The target was a Sua5/YciO/YrdC/YwlC family protein from an unclassified Mycoplasma.

Target sequence: MNNDKYKDIIICSTDTVCGIGGPVNNETLELLYELKHRPKNKKIMILVGSLEQAQSFPQWNQKATDLAKEKWPGGVSVVINNQGFRMPNCPLLQAYLIANGPIYMSSANISGEAVLTLQEVSNVFPQVTNIYDFCTPSGKPSDIYNLDTGEVIIRNK

Starting nanobody, numbered sequentially along the chain: QLQLVESGGGLVQAGGSMRLSCAASGTSIILDAGWHRQAPGKQRELVARINKYKIYYDDSVKGRFTISRDNTKNTVYLQMNSLKVEDTAVYYCAALIVTYGPSITAGRYWGQGTQVTVSS

This is the structural model for those sequences.
Amino acid sequence: MNNDKYKDIIICSTDTVCGIGGPVNNETLELLYELKHRPKNKKIMILVGSLEQAQSFPQWNQKATDLAKEKWPGGVSVVINNQGFRMPNCPLLQAYLIANGPIYMSSANISGEAVLTLQEVSNVFPQVTNIYDFCTPSGKPSDIYNLDTGEVIIRNK
Amino acid sequence: QLQLVESGGGLVQAGGSMRLSCAASGTSIILDAGWHRQAPGKQRELVARINKYKIYYDDSVKGRFTISRDNTKNTVYLQMNSLKVEDTAVYYCAALIVTYGPSITAGRYWGQGTQVTVSS
């Protein structure tokens, strides 16, 4: 196996669902689009461990900060300037993000199907060896607040 | 202060065996651990890695080395059998560690290294 190619890709549990991700950079994005067979016009969420980390992104603004102060940490994703952000309600994952930086994270869940366990996700992506159990997922995806369009998508019903 | 402490290195004849240990101090939990090695003039390379779900071995050591962990001692081991002169290197332990204290921290740590020398 080409272990070096995927050395920075991570599979982990979150407070919502298990996912696959990695450091915020273009190489990670390309690998994630390839691994997920995801159309490149579908943006990938960024997980942050603190509000300060979110504030460091050029897309971020005061409207996003105000919403995050009300909703975060938790199952709410904030979309601003065509980029989604979320601070997970998962203290171990928050600590990981603070120490190692924010990460791209795409859910490994198949739309309309049962939530995958961390073991099942690791079997789908055998190339990935960074597999971490940070917390027990709720099994419900995050709500999405799109500040660019005003759209709110409630998914945790 | 969290430290990773390697032990077990030294001099061994080719064909012999050696066991390396890596212990994490304090009230920490190892989420992921591995052994890397660096021979003189070469880049550091991953040798073996273990987490709850997977074990990885470099092709050069498969069948000869075994990584394991003892959660009660917060220790990771590398059993090295059928050693070759090419295995001579400084071996480093690396681990992703959660520490519980006034706040939870999660970080990656490296040991100081232990010399393994395989003589012909």

All structures and binding outcomes came from computed models of the complex, and none was measured.

Step 1 made L31Y and V98W in the starting design, the initial baseline. According to the structural model, they greatly decreased binding. Binder Leu31 in CDR1 had rested against target Phe134, and binder Val98 in CDR3 against target Leu92. The variant could not be placed reliably. Large aromatic rings may have crowded these hydrophobic contacts, though neither change was tested alone. Both were dropped.

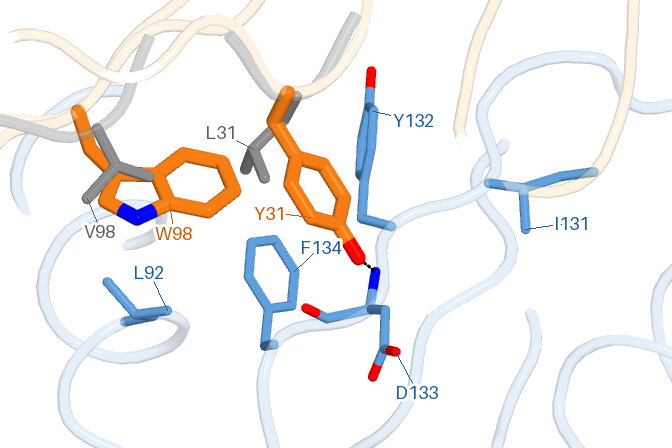
L31Y and V98W near target Leu92, Tyr132 and Phe134, with old side chains in gray, new ones in orange and target residues in blue. Each close-up shows one of several predicted models, with close polar atoms joined by dashes; the discussion ignores those that don't recur across predictions.

Step 2 put L31I and T105I on the binder, and predicted affinity fell below the baseline. Binder Thr105 had only grazed target Ala95. At position 31, isoleucine kept leucine's size but branched closer to the backbone, possibly fitting target Phe134 less well. No dependable pose emerged to confirm this, and the baseline stood.

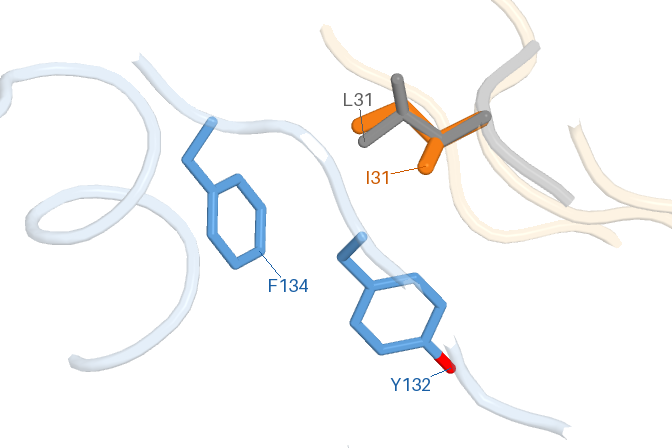
L31I beside target Tyr132 and Phe134.

In step 3, the predicted outcome of Y53G with A106H was a much less stable complex. Binder Tyr53 in CDR2 had lain against target Leu118, Gln119 and Ile131, and binder Ala106 against target Ala95 and Tyr96. Glycine removed a broad packing surface, while histidine put a polar ring at a largely hydrophobic site. Either might explain the variant's uncertain placement, and neither was kept.

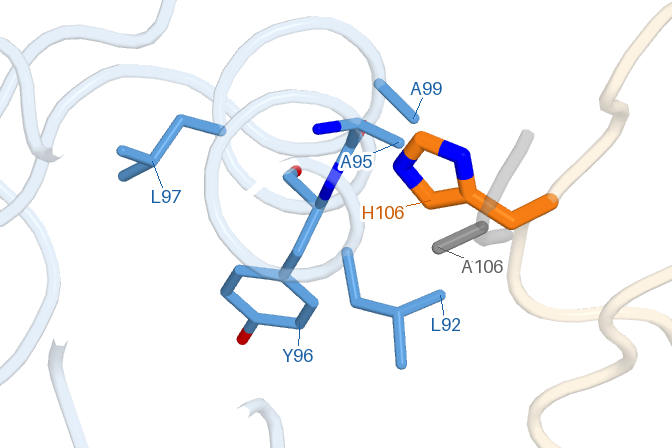
A106H laid onto the earlier design's pose, near target Leu92, Ala95 and Tyr96.

In step 4, the computed effect of L96D and I104W on binding was strongly detrimental. Binder Leu96 had packed against target Tyr96 and Tyr132, while binder Ile104 had brushed target Pro91, Leu92 and Ala95. The new contacts were unresolved, but burying a carboxylate against aromatic rings is generally costly, and tryptophan may have been too bulky beside the helix. The pair was discarded.

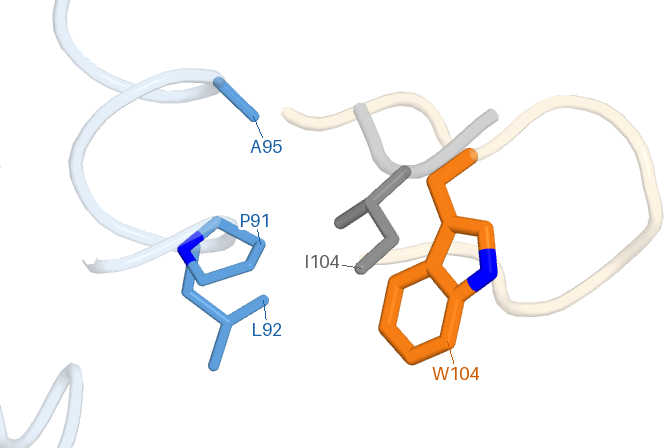
I104W overlaid on the earlier design's pose, with target Pro91, Leu92 and Ala95.

Step 5 combined Y53R and I104W, which were predicted to leave the binder holding the target less tightly. Arginine replaced the flat ring facing target Leu118 and Ile131 with a flexible, charged chain, and tryptophan again added bulk near target Ala95. The model settled on no convincing arrangement, and the two effects could not be separated. The baseline was retained.

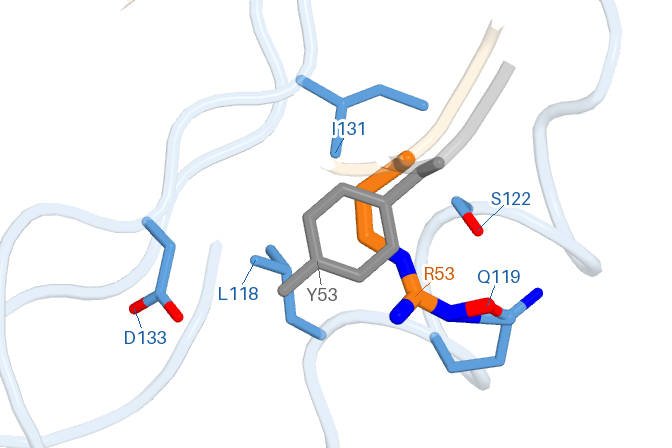
Y53R among target Leu118, Gln119, Ile131 and Asp133.

Step 6 entered A106V and G107N, with an effect predicted to be favorable for binding. Binder Val106 kept alanine's contacts with target Ala95 and Tyr96, reached target Leu92, and made a hydrogen bond from its backbone to target Asn100. Binder Asn107 only skimmed target Ala99 and Asn100, much as glycine had skimmed Ala99.

Elsewhere, binder Tyr53 gained a hydrogen bond to target Asp133 and binder Lys54 one to the backbone of target Ser122, while binder Asp32 and Arg49 lost theirs to target Tyr132. Fuller hydrophobic packing against the helix was a plausible reason for the gain, although valine was not tested alone. Both changes went into the new baseline.

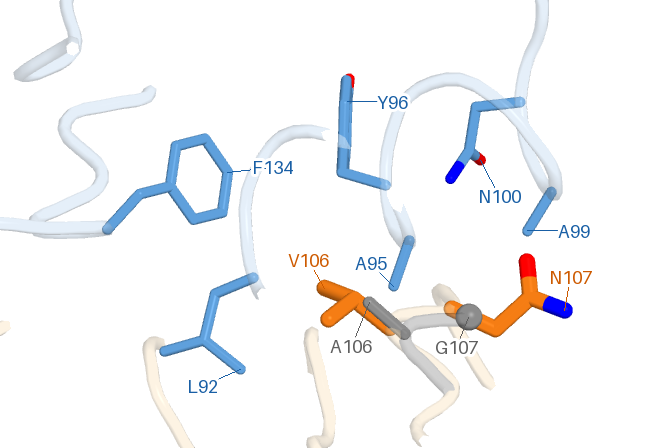
A106V and G107N with target Leu92, Ala95, Tyr96, Ala99 and Asn100.

Step 7 tried L31Y and Y53M, which sharply decreased binding according to the structural model. Methionine could not reproduce binder Tyr53's ring packing or its hydrogen bond to target Asp133. Tyrosine at binder position 31 again enlarged the side chain facing target Phe134. Without a trustworthy pose, both remained only possible causes, and the changes were dropped.

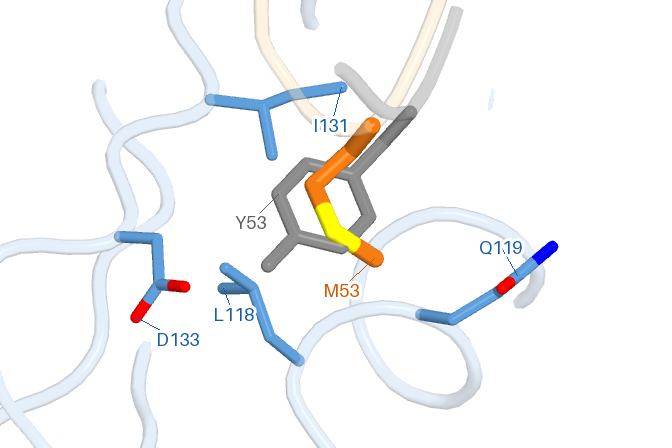
Y53M near target Leu118, Gln119, Ile131 and Asp133.

The step 8 variant carried Y53R and V106I, and its predicted affinity was far below the baseline. Arginine might have been expected to pair with target Asp133, tyrosine's hydrogen-bond partner, but no reliable complex appeared. Losing the ring may have hurt, or isoleucine may have overfilled the space valine occupied against target Leu92, Ala95 and Tyr96. Neither was adopted.

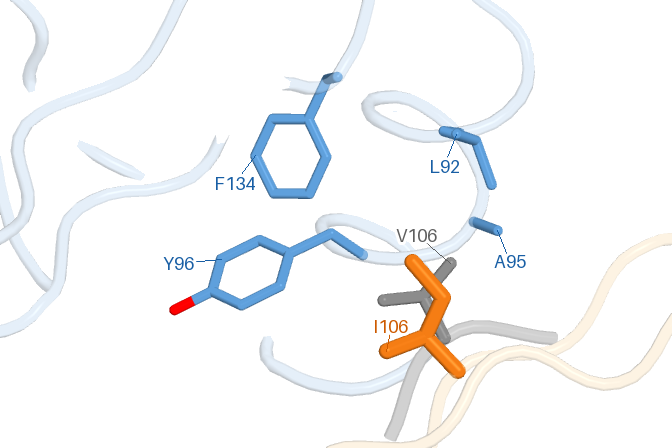
V106I with target Leu92, Ala95, Tyr96 and Phe134.

In step 9, the modelled outcome of N51Y was severe destabilization of the complex. Binder Asn51 had hydrogen-bonded to the backbone of target Thr129, and with tyrosine there the binder's position became uncertain. Because this change came alone, it suggested that the site suited a short polar group able to meet the target's main chain better than a large ring. Asparagine stayed.

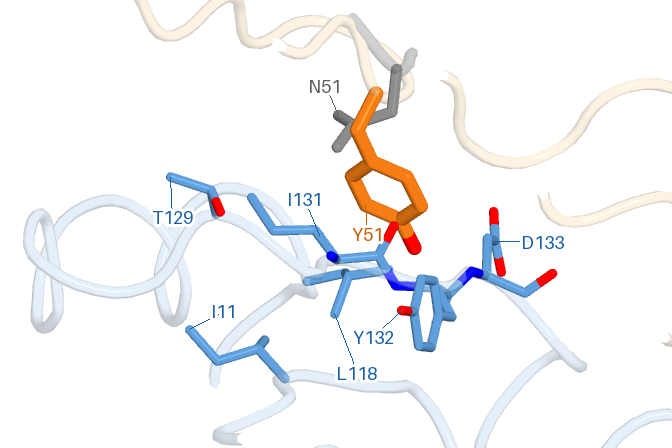
N51Y laid onto the earlier design's pose, near target Thr129, Ile131 and Tyr132.

In step 10, the predicted effect of Y100D and I104A on binding was detrimental. Binder Tyr100 had lightly touched target Leu92, whereas aspartate found no consistent partner. Binder Ile104 packed against target Ala95 in this baseline, and alanine hardly reached it. Binder Asp32 regained its hydrogen bond to target Tyr132, but binder Leu31 and Val98 lost their packing with target Phe134 and Leu92, respectively. The lost hydrophobic contact probably outweighed the restored bond, and the pair was set aside.

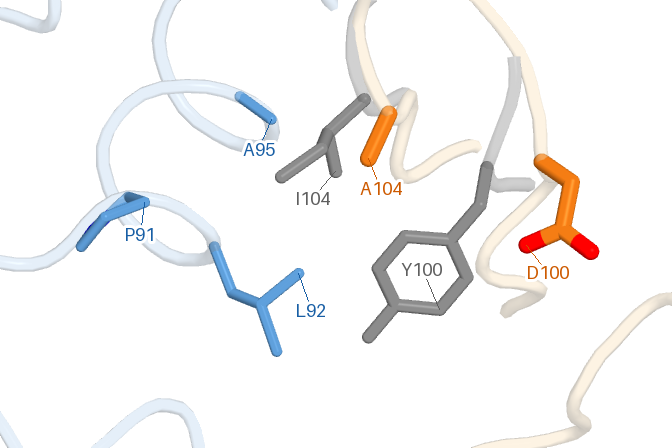
I104A and Y100D near target Pro91, Leu92 and Ala95.

Step 11 made L31V and K54S, after which the binder was expected to bind much less tightly. Binder Lys54 had hydrogen-bonded to the backbone of target Ser122 and Val128 and leaned on target Ser122 and Ile131. Serine probably lacked that reach, and valine may have fallen short of target Phe134. The variant's pose was too uncertain to check either idea, and the baseline held.

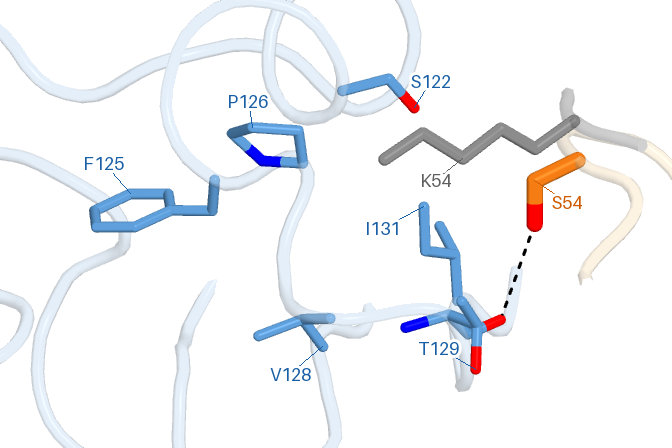
K54S among target Ser122, Pro126, Val128 and Ile131.

Step 12 entered L96F and G101S, with a computed effect about neutral for binding. Binder Phe96 met target Tyr96 and Tyr132 as leucine had, and binder position 101 made no lasting contact in either form. Binder Arg49 gained a hydrogen bond to target Tyr132 as binder Arg108 lost one, and binder Leu31 came away from target Phe134. The ring seemed tolerated here without offering an advantage, and the baseline was unchanged.

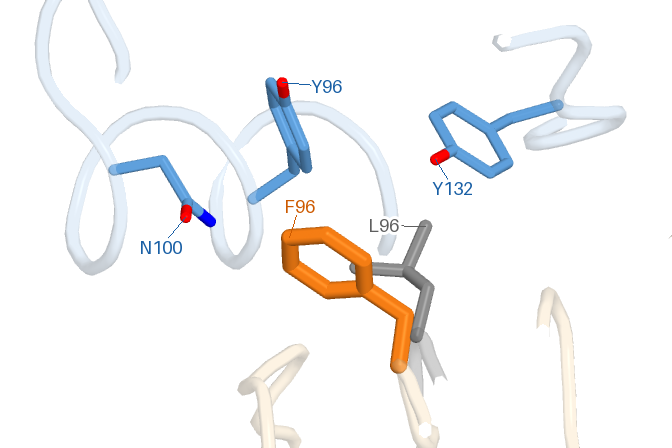
L96F beside target Tyr96, Asn100 and Tyr132.

Step 13 paired D32Y with Y100F, and the structural model indicated greatly decreased binding. Binder Asp32 had sat against target Tyr132, where a much larger side chain may not have fitted. Y100F only removed a hydroxyl from a residue in marginal contact with target Leu92. Still, no clear binding mode emerged and neither change was isolated. Both were dropped.

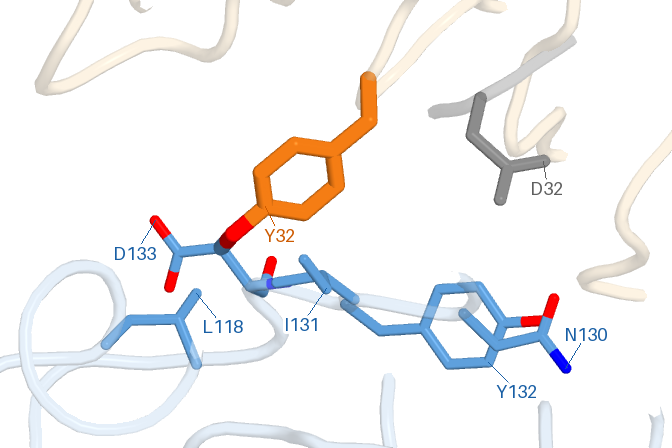
D32Y near target Asn130, Ile131, Tyr132 and Asp133.

Step 14 put R49N alone on the binder, and predicted affinity rose above the baseline. Binder Arg49 had hydrogen-bonded to target Thr129 and Asn130 and packed against Thr129, which asparagine scarcely touched. These lost contacts did not explain the gain. Perhaps confining a long, charged side chain and stripping away its water had cost more than its bonds returned. R49N was carried forward.

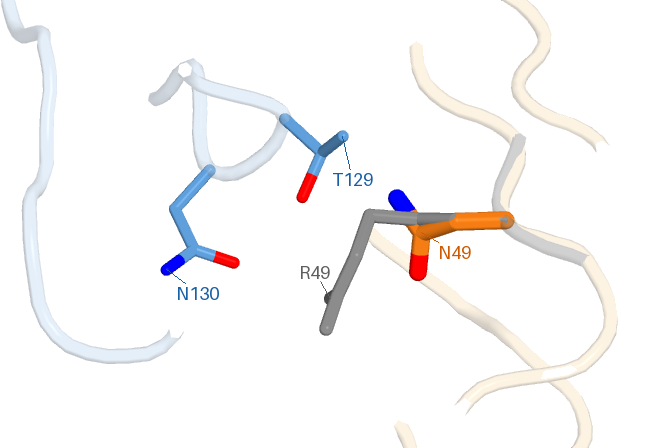
R49N beside target Thr129 and Asn130.

In step 15, the computed outcome of I104F with V106M was a heavily destabilized complex. Binder Ile104 now lay only loosely against target Pro91, Leu92 and Ala95, while binder Val106 packed against target Leu92, Ala95 and Tyr96. Both replacements added bulk along the same helix, so crowding was plausible, though the variant could not be positioned with confidence. The baseline stood.

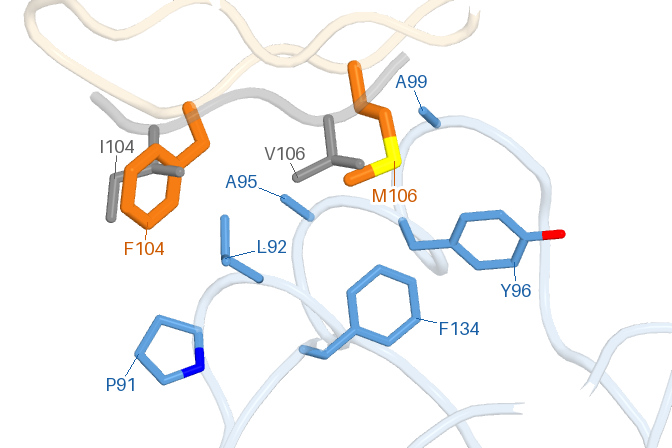
V106M and I104F with target Pro91, Leu92, Ala95 and Tyr96.

In step 16, the modelled effect of L96F and T99I on binding was strongly detrimental. Binder Phe96 again preserved leucine's contacts with target Tyr96 and Tyr132, binder position 99 had no stable partner before or after, and binder Ile104 gained packing against target Ala95. The contacts did not account for the loss. Comparison with step 12 cast suspicion on T99I, but the baseline had also changed since then. Neither change was kept.

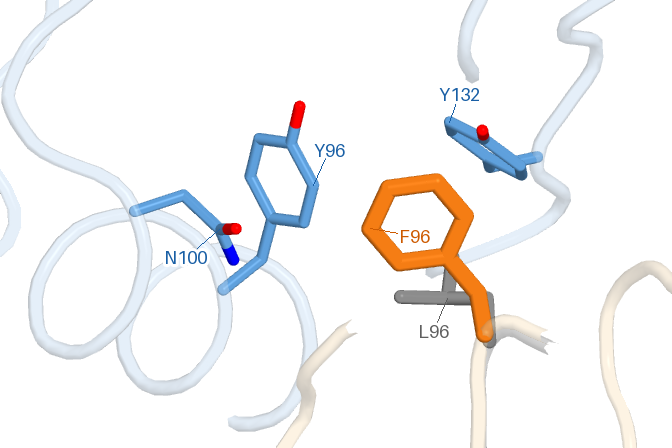
L96F with target Tyr96, Asn100 and Tyr132.

Step 17 made N51D and Y56T, which were predicted to leave the binder far more loosely bound. Binder Asn51 had bonded to the backbone of target Thr129, and binder Tyr56 had contacted target Asn3 and Thr129. Aspartate matches asparagine's size but is charged and lacks its hydrogen-bond donor, which may have mattered, as may the lost ring. The new contacts could not be established, and the pair was discarded.

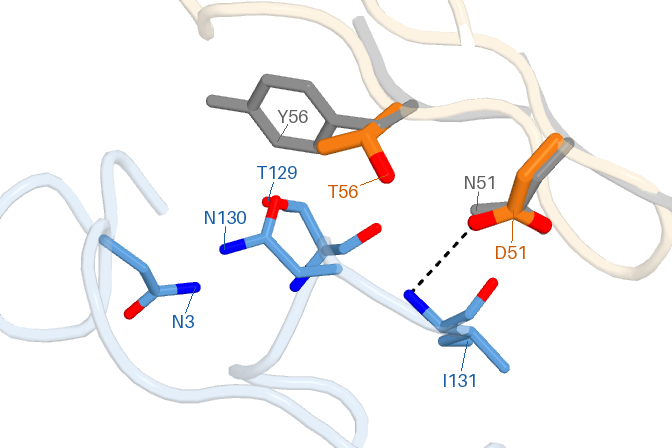
N51D and Y56T near target Asn3, Thr129, Asn130 and Ile131.

Step 18 entered S28V and Y56V, with a predicted effect favorable for binding. Binder position 28 had no persistent target contact as either residue. Binder Val56 still packed against target Thr129 but gave up target Asn3, and binder Lys54 lost its bond to the backbone of target Ser122. The contacts offered no clear reason for the gain, though they suggested that the ring at position 56 was dispensable. Both changes were kept.

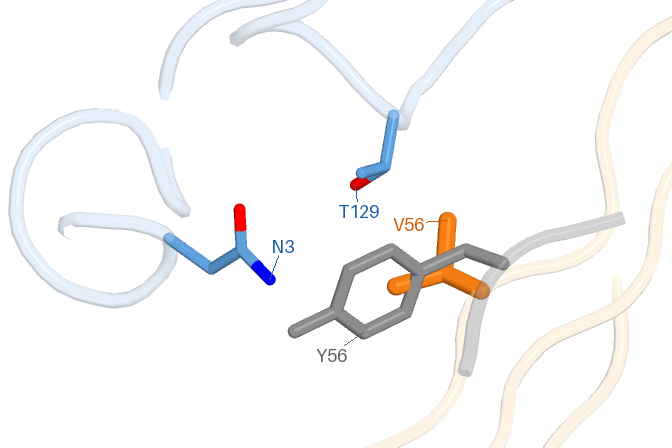
Y56V beside target Asn3 and Thr129.

The best design in the series carried S28V, R49N, Y56V, A106V and G107N. It ranked far above the start in predicted binding, and its interface was modelled with moderate confidence.

Final sequence: QLQLVESGGGLVQAGGSMRLSCAASGTVIILDAGWHRQAPGKQRELVANINKYKIVYDDSVKGRFTISRDNTKNTVYLQMNSLKVEDTAVYYCAALIVTYGPSITVNRYWGQGTQVTVSS

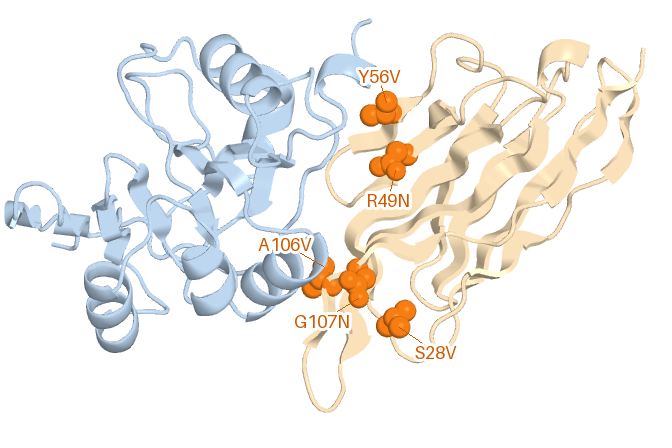
The whole final complex, with the target in pale blue, the binder in pale orange and side chains that differ from the start as orange spheres.

Against this target, the predictions favored medium-sized aliphatic side chains along the helix bearing Leu92, Ala95 and Tyr96. Binder Val98, Ile104 and Val106 covered that surface, binder Leu96 bridged target Tyr96 and Tyr132, and binder Leu31 met target Phe134.

Along the target loop from Pro126 to Asp133, they favored hydrogen bonds supported by packing. In the binder, this meant a short amide at 51 and a long lysine at 54 for the target backbone, and a tyrosine at 53 to cover target Leu118 and Ile131 while bonding to Asp133. Binder Asp32 and Arg108 engaged target Tyr132, asparagine was preferred to arginine at binder position 49, and valine sufficed at 56.

The clearest thing to avoid in the models was tyrosine at binder position 51. Other warnings rested on paired changes and were less certain: replacing binder Leu31 or Tyr53, shortening Lys54 or Ile104, placing a negative charge at 51 or 96, adding aromatic bulk at 32, 98 or 104, and going larger than valine at 106.